# Designing a minibinder against a Synechococcus DnaJ-like protein

A methionine at the end of a helix, with a glycine, a tyrosine and a valine in the loop just beyond it, marks our site on a DnaJ-like heat shock protein from an unclassified Synechococcus. The binder is a helical miniprotein of 70 residues. Nothing here has been made or tested: structures and binding effects alike are predictions.

Target sequence, possibly a single domain: MYAPIDRMIGEVINPFPAQFKALSADPYDDELMEAFCSYLETSSRKMERVKTLFQSLPTPASARGFGLSVYHCLSEVEDALAELERYTMGYVDNYLHDGREMLREAKQRRKRLQDERRRLDIL

Starting binder: MARRRLTPEDREIARLIIRLFEEGGTREELRAGRYARRRFRKKVLPPGPPPPTPEEYVRRVREALERSAA

A model of the two together, with the target as the first chain:
Amino acid sequence: MYAPIDRMIGEVINPFPAQFKALSADPYDDELMEAFCSYLETSSRKMERVKTLFQSLPTPASARGFGLSVYHCLSEVEDALAELERYTMGYVDNYLHDGREMLREAKQRRKRLQDERRRLDIL
Amino acid sequence: MARRRLTPEDREIARLIIRLFEEGGTREELRAGRYARRRFRKKVLPPGPPPPTPEEYVRRVREALERSAA
Repeated sequence: MYAPIDRMIGEVINPFPAQFKALSADPYDDELMEAFCSYLETSSRKMERVKTLFQSLPTPASARGFGLSVYHCLSEVEDALAELERYTMGYVDNYLHDGREMLREAKQRRKRLQDERRRLDIL
Repeated sequence: MARRRLTPEDREIARLIIRLFEEGGTREELRAGRYARRRFRKKVLPPGPPPPTPEEYVRRVREALERSAA
């Protein structure tokens, strides 16, 4: 059951490095910014679906700690999307930097969750 | 390049930027008019790296507003 959630998280996180590289090279490109805005909106909707799916799954008592870590990962991604949205609404470089750092932390947690899932033999 | 005169609409946008980034704004307020604020920024502020903080953004906008009044 976790595998679909993990795949959806990866679909949100993985395209960001190329977008950050492009935004850093040309912060004033309106077409690039429009594409980034569109991606954030699509990703926010996807994260809502991921949250709904996660909340619909029974969490056995033996996996409660794992479930909390999944919740924290989802929250870190959502917080990053919100910070990056601030960048699209204002011309402030630290919003981009902070959103990028939040995604890096979420990516690290996602890796730990993948390892923990294998040890706990949960789907 | 010499800075352009601010229209009454530009002055209104400048004051809005100052309020939203100094006092904070709701998500809806920030989304509303974001394209107009981007055009304002490109039109009015010098080219160069984005301001690092909201305080620096507000400072640059205030300076543009004050220069236009002179």

Binder L30, R31 and R34 begin against that methionine, the target's M89. Each variant is built on the running best and compared with it.

## Variant 1

R31Y, Y35K, P52N and Y57V together reduce predicted binding. In the starting design, binder R31 in helix 2 forms salt bridges with target E41 and E85, and binder Y35 hydrogen-bonds to target E34. Tyrosine cannot replace the arginine's charge, which may matter. However, the variant has no reliable pose, so its new contacts are unknown.

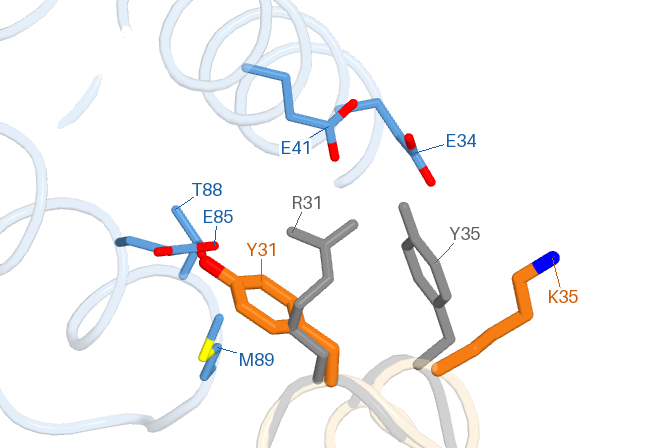
R31Y and Y35K, laid onto the earlier pose near target E34, E41, E85 and M89, with old side chains gray, new ones orange and target residues blue. The close-ups each come from a single predicted structure, whose polar contacts are dashed; only those that persist from model to model count as bonds in the text.

## Variant 2

With R34K and P51E, the design is predicted to bind worse. Binder R34 in helix 3 pairs with target E41 and lies against M89, while the loop residue P51 bonds to target D93 through its backbone. Lysine keeps the charge but lacks arginine's reach and broad, flat tip. Without a dependable pose, neither change can be singled out.

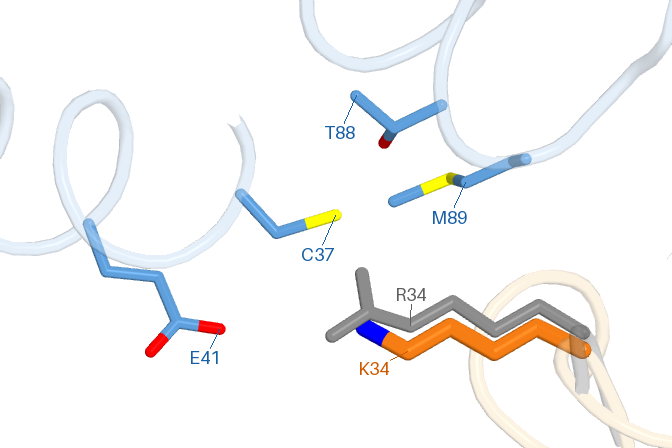
R34K, overlaid on the earlier pose beside target E41 and M89.

## Variant 3

L30F with R34L is computed to be unfavorable. Both binder positions originally touch target M89, and hydrophobic replacements might suit a methionine. Leucine, though, cannot form the salt bridge to target E41. The variant's placement is uncertain.

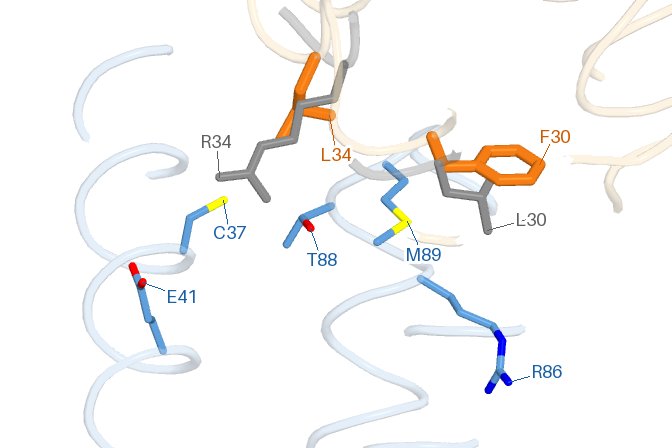
L30F and R34L near target E41 and M89.

## Variant 4

R34I, R37Q, P49L and P52A make a poorer predicted binder. Helix 3 gives up both the arginine that pairs with target E41 and R37, which hydrogen-bonds to the backbone of target M89. Either loss could hurt, as could removing loop prolines, but no trustworthy pose emerges to settle it.

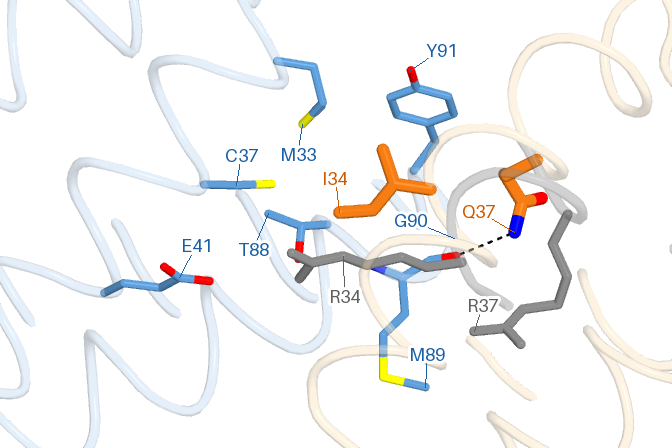
R34I and R37Q with target C37, E41, M89 and G90.

## Variant 5

Predicted binding is reduced by R31I, R37K, R38E and R41F. Besides the R31 and R37 contacts, this puts at risk the packing of binder R38 on target M33 and of binder R41 on target Y28 and Y91. The pose is unresolved, but removing so much positive charge plausibly suits this acidic surface badly.

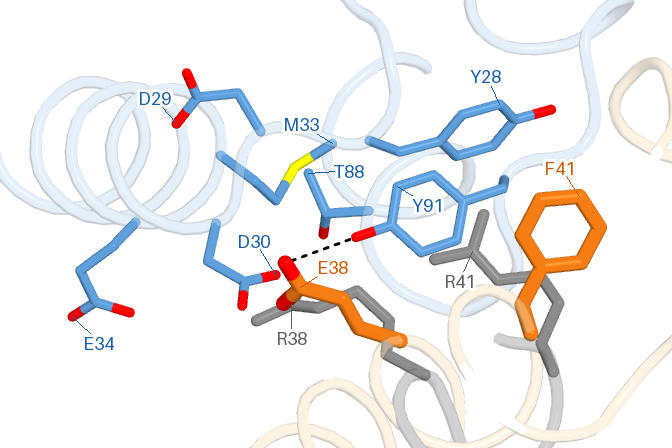
R38E and R41F near target Y28, D30, M33, E34 and Y91.

## Variant 6

The pair R31L and P52D is predicted to bind worse. Leucine cannot keep the salt bridges to target E41 and E85. Binder P52 holds target N94 through backbone hydrogen bonds, which aspartate could also make, though its charge may sit poorly near target D93. Both explanations are tentative, since the model cannot place the variant with confidence.

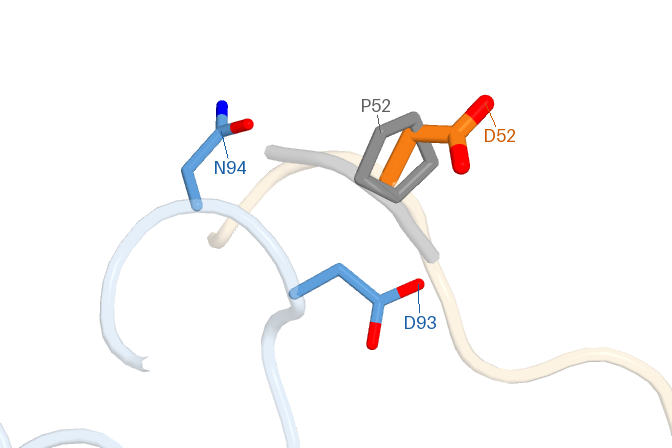
P52D beside target D93 and N94.

## Variant 7

Combining F21M with R34L is computed to be unfavorable. Binder F21 in helix 1 rests on target G90 and V92. Methionine trades that flat ring for a flexible chain, while position 34 again loses its charge. No reliable geometry is available.

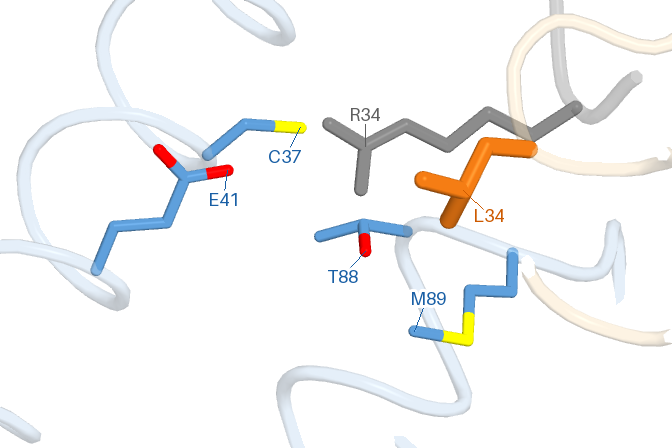
R34L, superimposed on the earlier pose near target E41 and M89.

## Variant 8

P49L, P51A, P52A and P54V leave predicted binding essentially unchanged. The binder's A51 and A52 keep the backbone hydrogen bonds to target D93 and N94, and V54 covers target V92 and Y95 as proline did. Around target Y28, binder G48 loses a hydrogen bond while P47 gains packing.

Main-chain bonds need no particular side chain, which probably explains the tolerance. The starting design remains the running best.

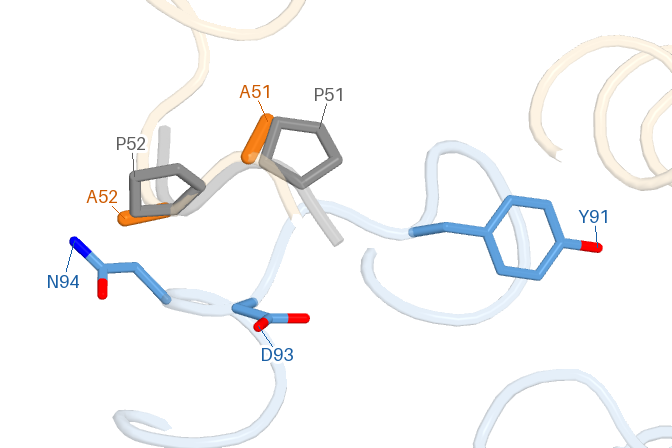
P51A and P52A alongside target Y91, D93 and N94.

## Variant 9

F21Y plus R34L gives a poorer predicted binder. Tyrosine preserves the ring that lay on target G90 and V92, adding only a hydroxyl, but the pose is again doubtful. Every replacement of binder R34 so far accompanies a loss, which suggests that its bridge to target E41 matters, although it is never changed alone.

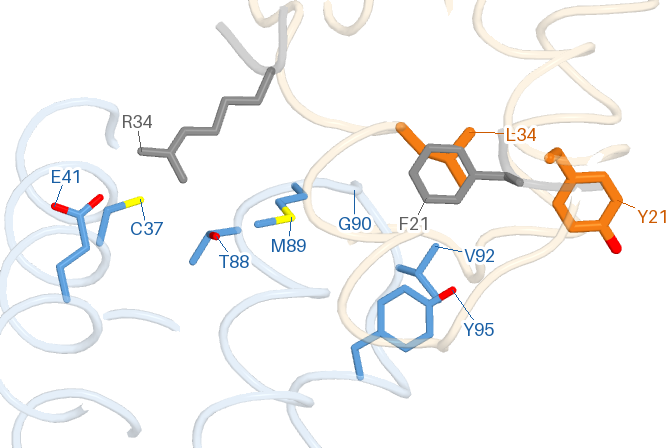
F21Y and R34L, set onto the earlier pose near target E41, M89, G90 and V92.

## Variant 10

With P46G and Y57L, predicted binding is improved. In helix 4, binder L57 packs on target V92, as the tyrosine did. In the loop, G46 just brushes target Y28, where the proline had no lasting contact. Leucine may fit better against valine, or glycine may let the loop relax, but the contacts do little to explain the gain. Both changes are carried forward in the new running best.

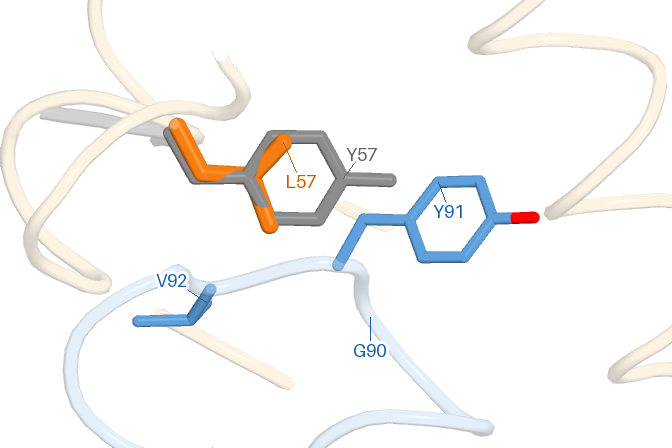
Y57L next to target G90, Y91 and V92.

## Variant 11

F21W and L30W reduce predicted binding. In the running best, binder F21 lies on target G90 and binder L30 on target M89. Tryptophan offers more surface at each position but also needs more room. With no credible pose, we cannot see how the rings sit.

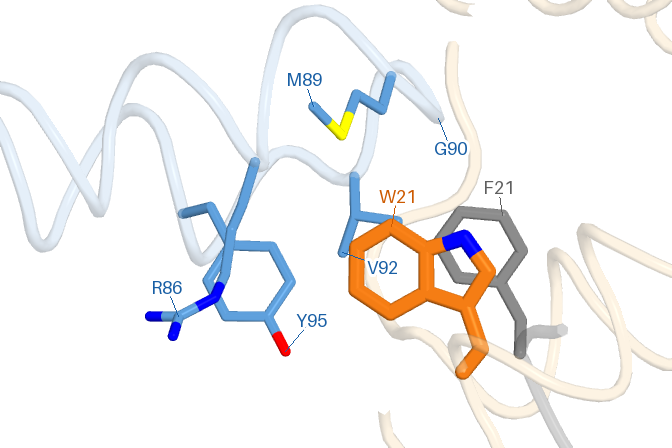
F21W near target M89, G90, V92 and Y95.

## Variant 12

The variant carrying I13V and L30W is predicted to bind worse. Binder I13 in helix 1 has no persistent target contact, so shortening it would presumably act through the binder's own fold. Position 30 again brings a large ring toward target M89. The pose is too uncertain to distinguish these effects.

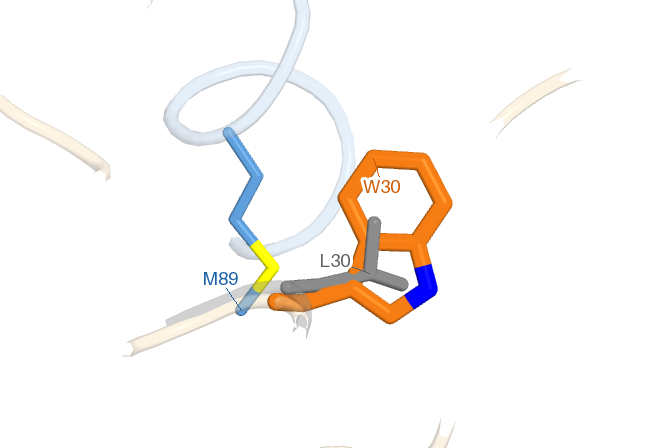
L30W, laid onto the earlier pose beside target M89.

## Variant 13

F21M and P50V are computed to be unfavorable. Binder P50 had nestled against target P27 and Y91, and proline often packs well on aromatic rings. Losing that fit, or the binder's ring over target G90, could account for the result, though the new pose is unreliable.

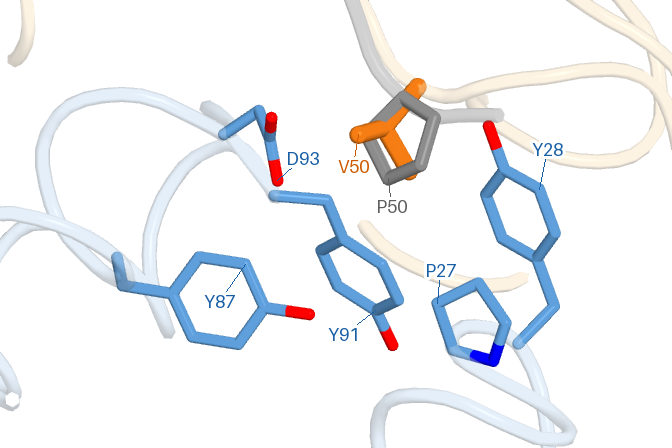
P50V among target P27, Y28, Y91 and D93.

## Variant 14

F21W, L30W, R41L and P52Q together yield a far better predicted binder. Binder W21 spreads across target M89, G90, V92 and Y95, where phenylalanine touched only G90. Binder W30 stays on M89, and Q52 keeps the backbone bonds to target N94.

Binder L41 gives up the arginine's hydrogen bond to the backbone of target G90 but still packs on G90 and Y91. Nearby, binder K42 and P51 gain contact with target Y91, and binder R38 gains a hydrogen bond to the backbone of target T88.

The same tryptophans are unfavorable in variant 11, so R41L, P52Q or both make the difference. Perhaps the smaller, nonpolar leucine lets helix 3 settle against the target loop, but no variant isolates it. All four changes enter the running best.

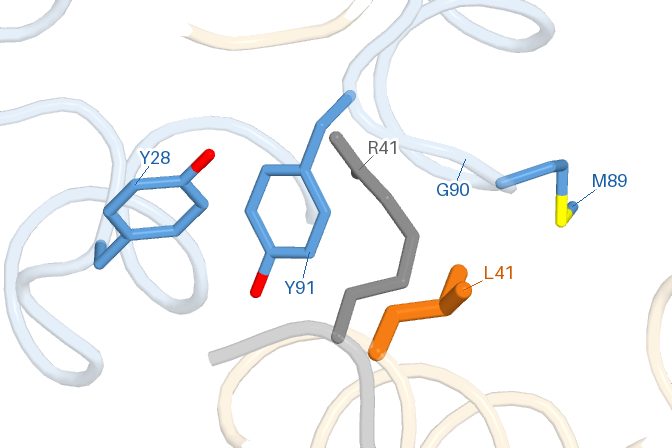
R41L with target Y28, M89, G90 and Y91.

## Variant 15

Predicted binding is reduced with W21F, Y35E, G46P and L57P. Binder F21 reaches the same target residues as tryptophan, but E35 loses the tyrosine's packing on target E34, and P57 only grazes target V92 where leucine covered G90 and V92. Binder L41 and L45 also lose contact with target Y91 and Y28, respectively, despite new contacts elsewhere.

Like charges may push the glutamates apart, and proline may distort helix 4. The blame cannot be divided among the changes.

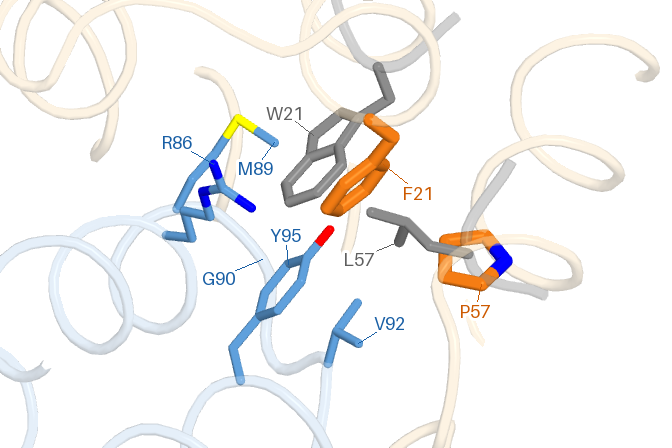
W21F and L57P near target M89, G90, V92 and Y95.

## Variant 16

R31Y with P51H is predicted to bind far worse. Binder Y31 hydrogen-bonds to target E85 and packs on E85 and M89, but the salt bridges to E41 and E85 are gone. Binder H51 keeps the backbone bond to target D93 and adds one to the main chain of G90, yet leaves V92. Binder K42 and L45 lose contacts with target Y28.

Lost charge pairing is a likely cause, consistent with the other replacements of R31, although the histidine may contribute.

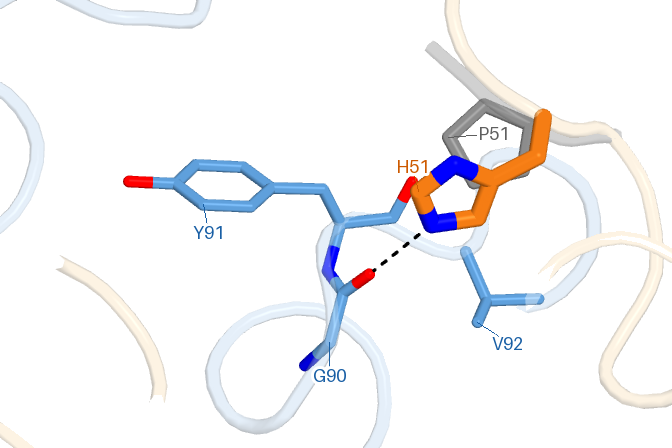
P51H beside target G90, Y91 and V92.

## Variant 17

After P54D and L57F, predicted binding is about the same. Binder D54 gains a salt bridge to target R86 and a hydrogen bond to Y95, but no longer covers V92. Binder F57 packs on target G90 and V92 as leucine did, while W21 loses V92 and Y95. The polar gains may simply offset the lost packing. Neither change is kept.

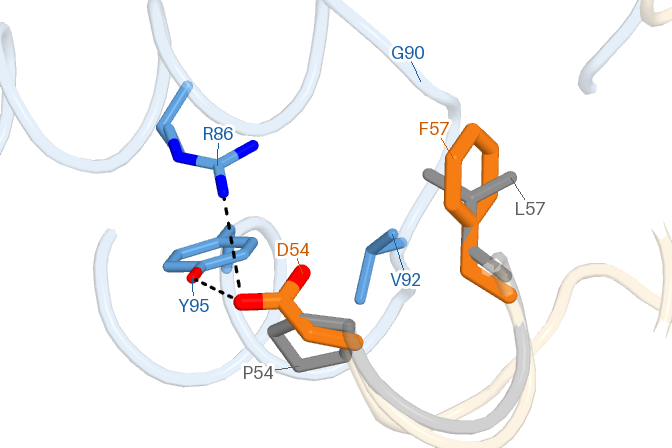
P54D and L57F with target R86, G90, V92 and Y95.

## What the predictions favor

The best design overall is variant 14, which carries F21W, L30W, R41L, P46G, P52Q and Y57L. It is predicted to bind far better than the start, and its interface is modelled with confidence.

Final binder: MARRRLTPEDREIARLIIRLWEEGGTREEWRAGRYARRRFLKKVLGPGPPPQTPEELVRRVREALERSAA

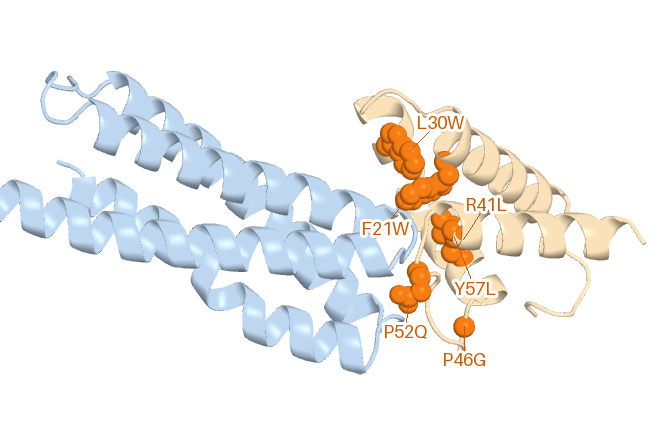
The whole final complex, with the target pale blue, the binder pale orange and side chains that differ from the start as orange spheres.

The predictions favor nonpolar cover over the target's M89, G90, Y91, V92 and Y95. Tryptophans at binder positions 21 and 30 provide it, though they succeed only in the company of L41 and Q52. Leucine serves at 57, and P50 and L45 extend the packing to target P27 and Y28.

Around this patch, the target's acids favor positive partners: binder R27 for E85, R31 for E41 and E85, R34 for E41, R38 for E34 and K42 for D30. Binder positions 51 and 52 hold target D93 and N94 by backbone bonds, so some variety of side chain is tolerated there.

The predictions argue most consistently against replacing binder R31 or R34, and more tentatively against acids on the target-facing side of helix 3 or proline at 57. These lessons all come from combined changes, so each is an inference about a residue in its context.